Student: The target is phosphocarrier protein HPr from Leptotrichiaceae: MSKTVTIINETGIHTRPGSVIVKKAKEFKEDGTQIMLSYNGKEAKADSLVKILSLGIKKDAEVIVSAEGPSAEKAIEEMAELLSTLVD

The starting nanobody, numbered sequentially along its chain, is: QVQLVESGGGLVQPGGSLRLSCAASGFSLDGDDVNEVGWFRQAPGQGLEAVAAILGGDGDLYYADSVKGRFTISRDNSKNTLYLQMNSLRAEDTAVYYCAAFIIDYARGGLILPYWGQGTLVTVSS

This is the structural model for those sequences.
Amino acid sequence: MSKTVTIINETGIHTRPGSVIVKKAKEFKEDGTQIMLSYNGKEAKADSLVKILSLGIKKDAEVIVSAEGPSAEKAIEEMAELLSTLVD
Amino acid sequence: QVQLVESGGGLVQPGGSLRLSCAASGFSLDGDDVNEVGWFRQAPGQGLEAVAAILGGDGDLYYADSVKGRFTISRDNSKNTLYLQMNSLRAEDTAVYYCAAFIIDYARGGLILPYWGQGTLVTVSS
Repeated sequence: MSKTVTIINETGIHTRPGSVIVKKAKEFKEDGTQIMLSYNGKEAKADSLVKILSLGIKKDAEVIVSAEGPSAEKAIEEMAELLSTLVD
Repeated sequence: QVQLVESGGGLVQPGGSLRLSCAASGFSLDGDDVNEVGWFRQAPGQGLEAVAAILGGDGDLYYADSVKGRFTISRDNSKNTLYLQMNSLRAEDTAVYYCAAFIIDYARGGLILPYWGQGTLVTVSS
């Protein structure tokens, strides 16, 4: 399962918004659920700030959210909501 | 306080090698609050690029495609030091290299705070 989200933050995804993403991802990791973000053919574990930053996500980027594990469906919905409303 | 100090930069010919070191103080590189540690670089007129990192959780390694097979990141916990072994250096590797740590602040709800060194210059030129 996956969901596509458009980034509205003027400065894209850098350290501050990236840390919010990682915090959410770590909450799901406790039961073994792993969230992935994909952009421009690159994929990053959502619990890695370095990999998220390396994606180079800018304003209006279309990012694919996917997940595997016990809470995958909930994780996709919560992460997609977070990403779609994320601003500095 | 948290401090990161890079060393080992310098002038080297194409095809050469350098080993960068990043001495950490004020925290343990293998601490539970360390989400990630790594190396970034900035070439003249370019943005900041992630080069290599030791990722949180499983301890997976990240390498930028441009350095895979040539660079090796490692950590010596007894010396609290992060390393970047750079082999087969190319002119496009010329940059200021920064050590970074991304540390979880449990007192602020698990917010990840970035800490940066001052940088060390690597010049690859014949």

Tutor: All structures and binding outcomes here are computed predictions, not measurements.

Student: The first candidate carries N35G and L55D. The nanobody's Asn35, in CDR1, hydrogen-bonds to HPr's Lys26, while Leu55, in CDR2, rests against HPr's Ser48 and Lys51. What happens?

Tutor: Computed binding is about level, so the starting design stays. Both positions lose their contacts, but a new salt bridge from the nanobody's Asp60 to HPr's Lys51 may compensate.

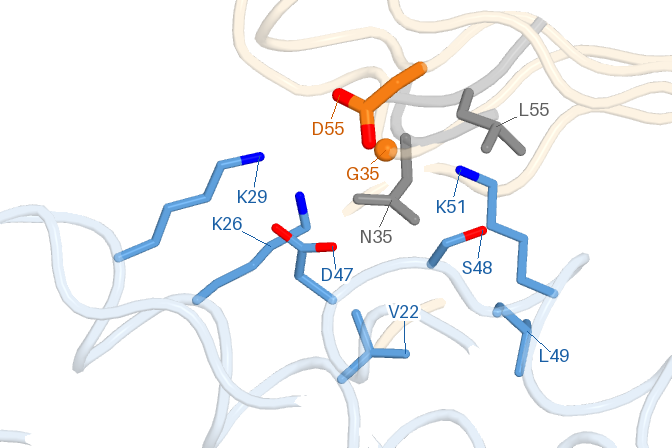
N35G and L55D, with old side chains gray, new ones orange and HPr residues, including Lys26, Ser48 and Lys51, blue. These views use one predicted model apiece and draw its polar contacts as dashes; the description keeps to bonds found in a majority of the models.

Student: What about G57D and I112L? Gly57 has no steady contact, and Ile112, in CDR3, touches HPr's Val22.

Tutor: The pair is expected to help and becomes the current lead. Asp57 forms salt bridges with HPr's Lys26 and Lys29, though it nears the target's negative Asp47. Leu112 reaches HPr's Ser19, Val22 and Leu49. Either charge pairing or broader packing could be responsible.

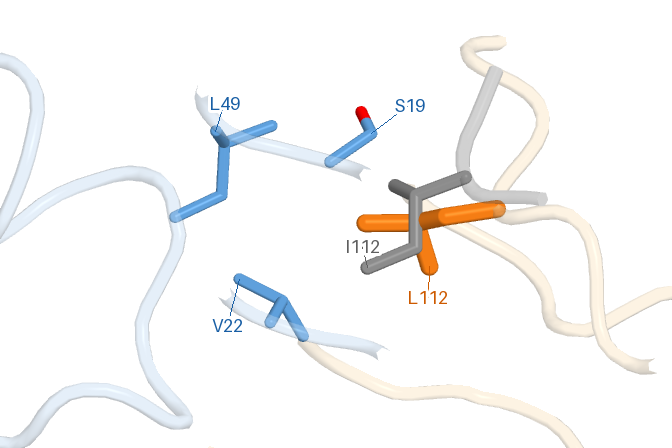
I112L beside HPr's Ser19, Val22 and Leu49.

Student: And D32P in CDR1 with R108Q in CDR3? Neither original residue steadily contacts HPr.

Tutor: That is a predicted gain, and both carry forward. The replacements make no steady contact either. Leu112's backbone gains a hydrogen bond to HPr's Ser19, but the contacts offer no direct explanation.

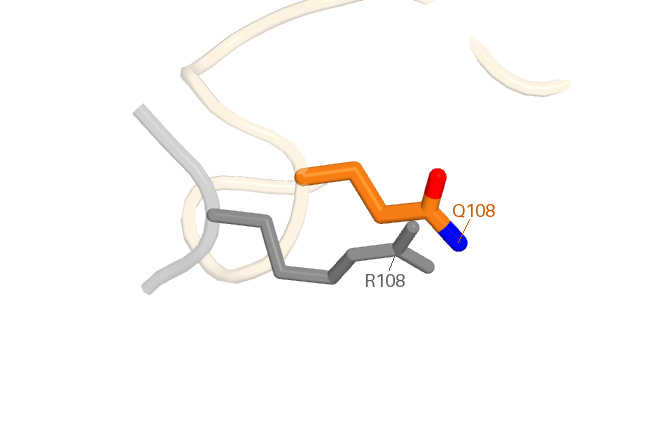
R108Q, with no HPr residue close enough to draw.

Student: What do L55N and L112I do? Leu55 touches HPr's Ser48, and Leu112 its Ser19, Val22 and Leu49.

Tutor: Computed binding goes down, so neither is kept. Asn55 only grazes the target, while Ile112 loses HPr's Leu49 and the backbone hydrogen bond. Isoleucine branches closer to the backbone and may fit less well.

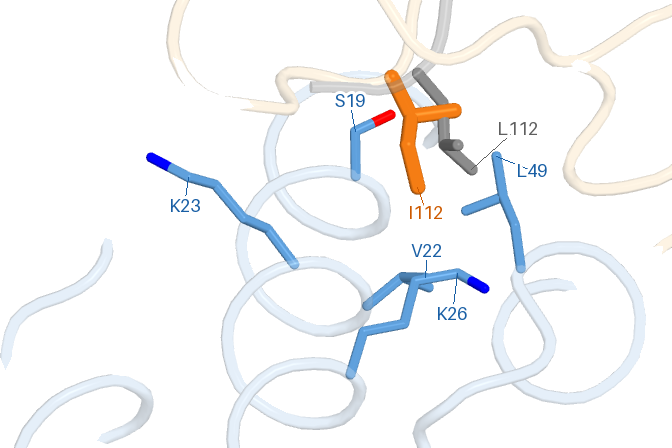
L112I near HPr's Ser19, Val22 and Leu49.

Student: How about G56V and L61T in CDR2? Gly56 lacks a steady contact, and Leu61 just brushes HPr's Lys51.

Tutor: They bring a large predicted gain, making this the current lead. Contacts at both positions are unchanged, though the nanobody's Asp58 gains a salt bridge to HPr's Lys29. Perhaps the loop presents its acidic residues better, but neither mutation can be credited alone.

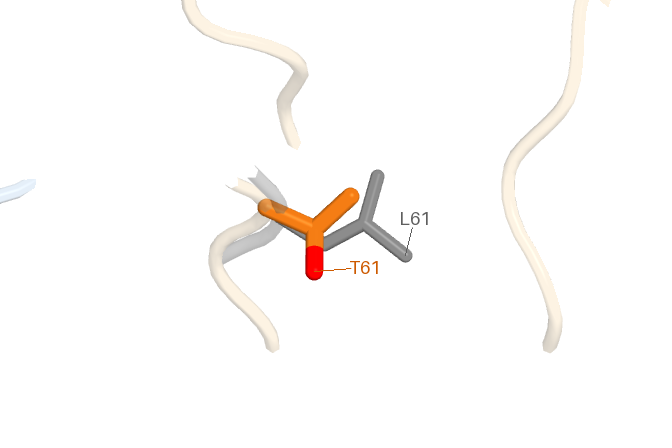
L61T, with no HPr residue within drawing range.

Student: Next come E36V and L112N. Glu36, in CDR1, hydrogen-bonds to HPr's Ser48 and the backbone of its Leu49 and Val50. Leu112 lies against HPr's Val22 and Leu49.

Tutor: This is computed to be highly unfavorable, and the nanobody cannot be placed reliably. Valine cannot supply glutamate's hydrogen bonds, and asparagine brings polarity to a greasy patch. Either could matter.

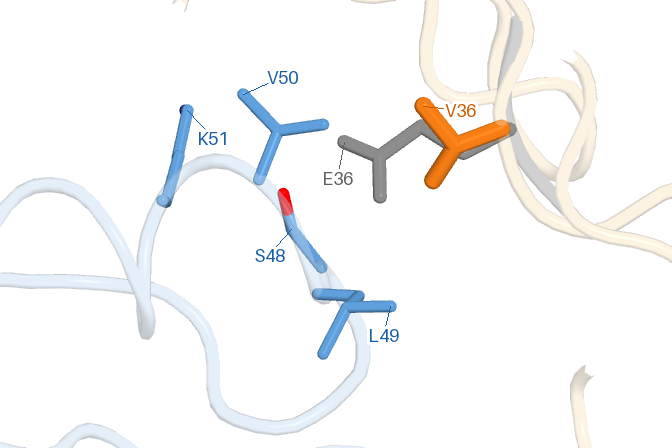
E36V laid onto the earlier design's pose, near HPr's Ser48, Leu49 and Val50.

Student: What of L55R and D58T? Leu55 now touches HPr's Asp47 and Ser48, and Asp58 pairs with its Lys29 and Lys45.

Tutor: They are expected to hurt. Arg55 pairs with HPr's Asp47 but sits near its positive Lys26 and Lys29. Thr58 makes no steady contact, and the nanobody's Asp60 loses its salt bridges. This lysine-rich surface seems to prefer an acidic loop.

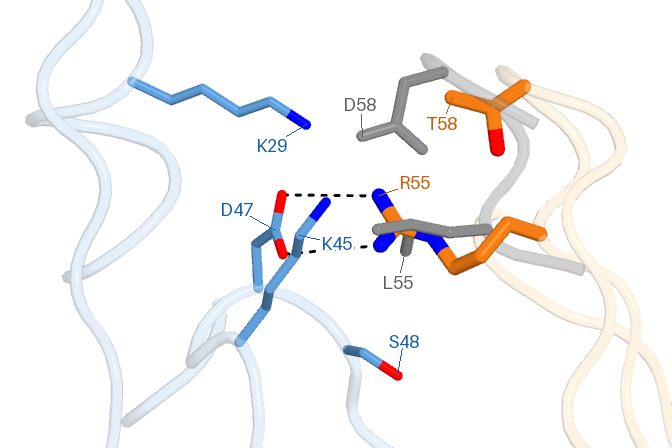
L55R and D58T with HPr's Lys29, Lys45, Asp47 and Ser48.

Student: And N35Y with L112Y? Asn35 hydrogen-bonds to HPr's Lys26 and Asp47 backbone, while Leu112 covers its Val22 and Leu49.

Tutor: Computed binding falls sharply. Tyr35 lies against HPr's Val22, Lys26 and Asp47 but loses the Lys26 hydrogen bond. Tyr112 bonds to that lysine instead and loses HPr's Leu49. The rings may be too bulky here.

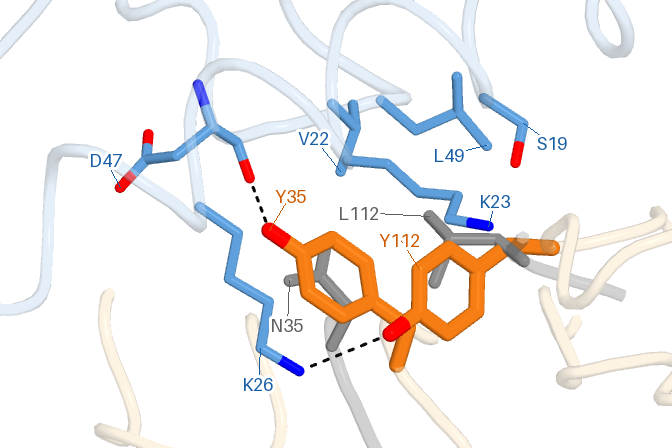
N35Y and L112Y among HPr's Val22, Lys26, Asp47 and Leu49.

Student: What about E36T and D60Y? Glu36 bonds to HPr's Ser48-to-Val50 stretch, and Asp60 pairs with its Lys45 and Lys51.

Tutor: The predicted loss is large, with no dependable binding arrangement. Threonine is probably too short to replace glutamate, and tyrosine lacks aspartate's charge.

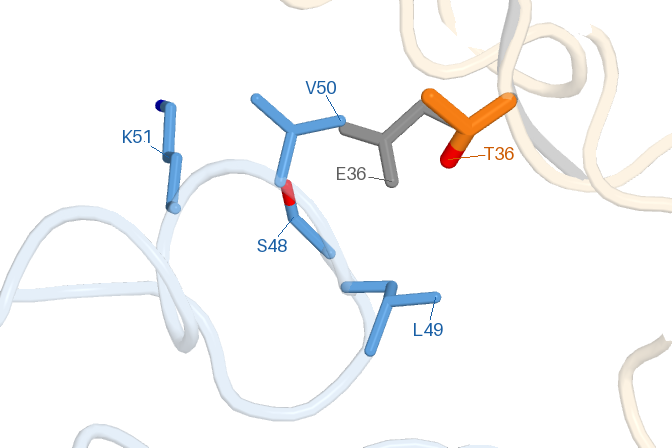
E36T overlaid on the earlier design's pose, beside HPr's Ser48, Leu49 and Val50.

Student: How do D57Y and L112S fare? Asp57 pairs with HPr's Lys29, and Leu112 meets its Val22 and Leu49.

Tutor: They are predicted to destabilize the complex. Tyr57 touches that lysine without a salt bridge. Ser112 keeps the backbone bond to HPr's Ser19 but loses the hydrophobic packing. Both losses plausibly contribute.

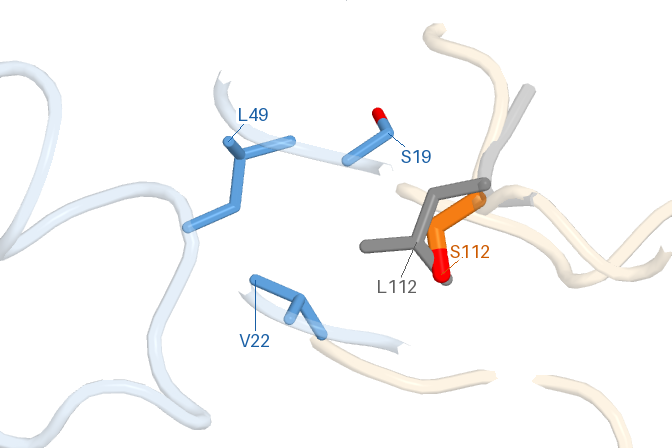
L112S facing HPr's Ser19, Val22 and Leu49.

Student: And Y62M with L111Y? Tyr62, in CDR2, spans HPr's Val50, Lys51 and Ser54. Leu111, in CDR3, contacts its Ser19, Val20 and Lys23.

Tutor: Computed binding drops steeply. Met62 retains only HPr's Lys51, Tyr111 loses its Ser19, and the nanobody's Asp60 no longer pairs with Lys51. The original shapes probably match these helical surfaces better.

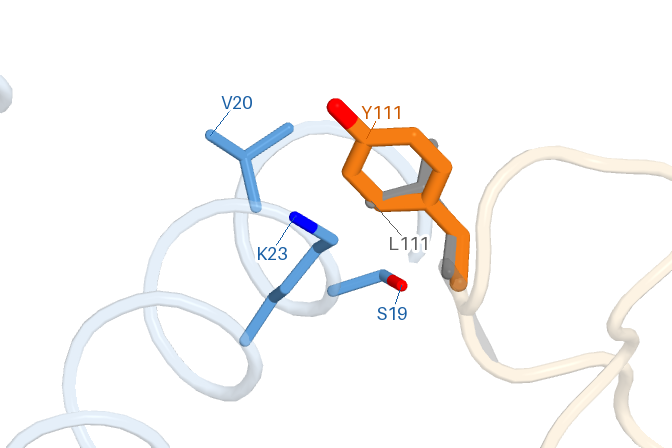
L111Y alongside HPr's Ser19, Val20 and Lys23.

Student: What about F102R and L112G in CDR3? Both original residues touch HPr's Leu49, and Leu112 also its Ser19 and Val22.

Tutor: They are expected to hurt badly. Arg102 still reaches that leucine, but Gly112 has no steady contact, and framework Phe40 loses HPr's Val50. Adding charge while removing a hydrophobic side chain likely suits this nonpolar patch poorly.

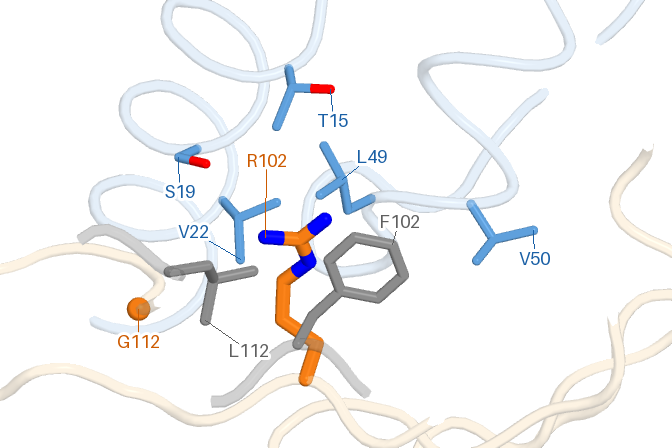
F102R and L112G near HPr's Val22, Leu49 and Val50.

Student: Suppose those same neighbors of HPr's Leu49 take F102D and L112N?

Tutor: That gives a large predicted loss and no trustworthy placement. With both charges faring poorly at position 102, lost hydrophobicity is a plausible cause, although position 112 changes each time too.

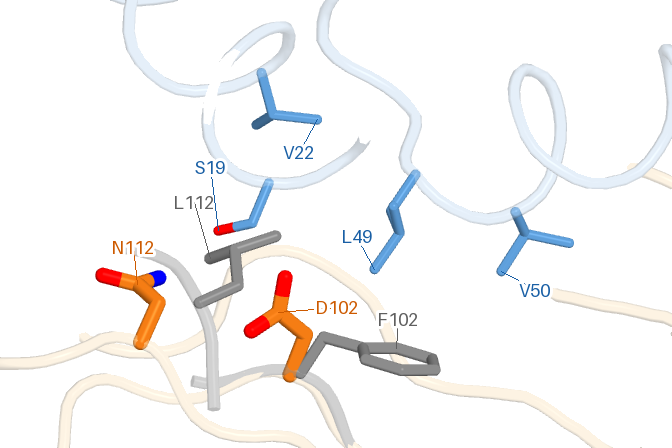
F102D and L112N laid onto the earlier design's pose, near HPr's Val22, Leu49 and Val50.

Student: How about L55N with D57E? Leu55 contacts HPr's Asp47 and Ser48, and Asp57 pairs with its Lys29.

Tutor: Computed binding hardly moves, so the current lead stays. Asn55 makes only glancing contact, while Glu57 pairs with HPr's Lys26 and Lys29. That may offset the reduced packing and Asp58's lost bridge to HPr's Lys45.

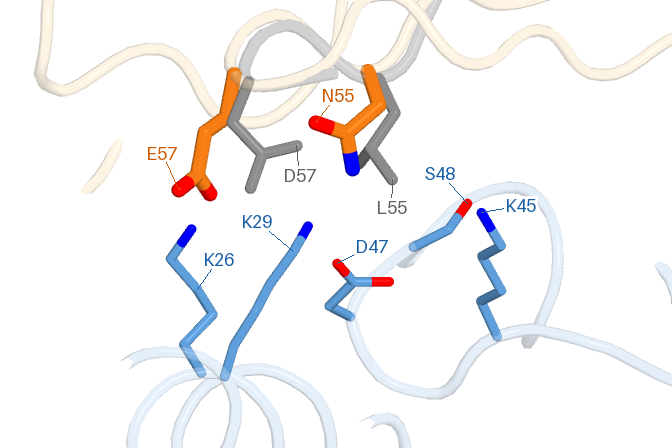
L55N and D57E with HPr's Lys26, Lys29 and Asp47.

Student: And T61Q with F102K? Thr61 skims HPr's Lys51, and Phe102 rests on its Leu49.

Tutor: This is computed to be strongly unfavorable. Both replacements keep those contacts, but the nanobody's Phe40 loses HPr's Val50. Charge at position 102 is again suspect, though not isolated.

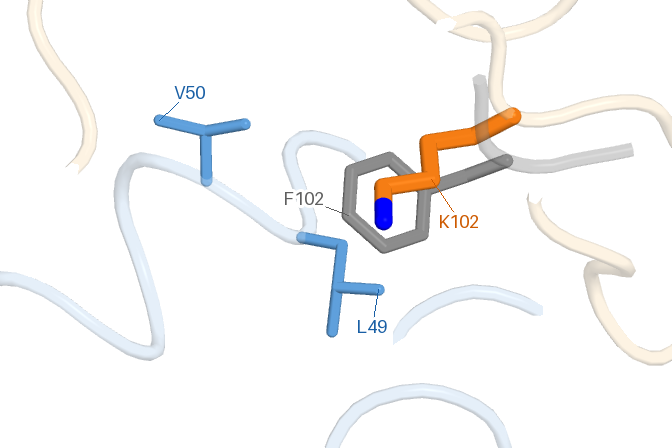
F102K beside HPr's Leu49 and Val50.

Student: What do I104P and A107S do in CDR3? Ile104 grazes HPr's Lys26, and Ala107 has no steady contact.

Tutor: Computed binding goes down. Neither replacement steadily touches HPr, and Asn35 loses its bond to HPr's Asp47 backbone. Proline may reshape the loop, but the contacts explain little.

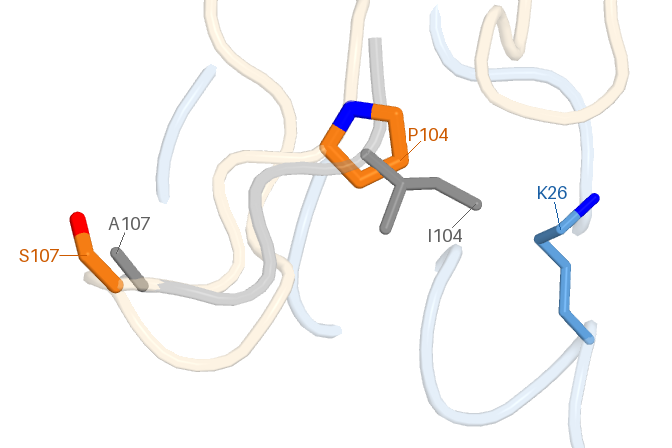
I104P and A107S with HPr's Lys26.

Student: Which design is best overall?

Tutor: The one carrying D32P, G56V, G57D, L61T, R108Q and I112L. It has a confidently modelled interface and a large predicted gain over the start: QVQLVESGGGLVQPGGSLRLSCAASGFSLDGPDVNEVGWFRQAPGQGLEAVAAILVDDGDTYYADSVKGRFTISRDNSKNTLYLQMNSLRAEDTAVYYCAAFIIDYAQGGLLLPYWGQGTLVTVSS

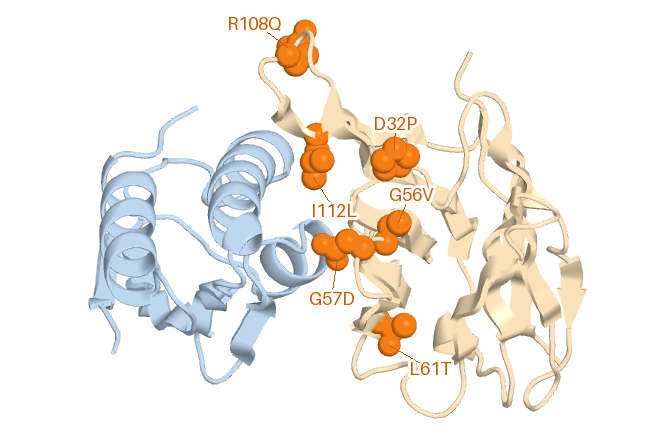
The final complex, with HPr pale blue, the nanobody pale orange and side chains differing from the start as orange spheres.

Student: So what does HPr want from a binder?

Tutor: The predictions favor hydrogen bonds from Glu36 to HPr's Ser48-to-Val50 stretch, and from Asn35 to its Lys26 and Asp47. They favor hydrophobic or aromatic side chains nearby: Phe40, Ala53 and Tyr62 on HPr's Val50, Phe102 and Leu112 on its Leu49, and Leu111 along its Ser19-to-Lys23 helix. Acidic residues at nanobody positions 57, 58 and 60 complement HPr's lysines, and Val56 with Thr61 is favored despite little direct contact.

They argue against shortening Glu36, charging position 102, replacing Leu112 or making CDR2 less acidic. Since the mutations come in pairs, each single-position preference remains an inference.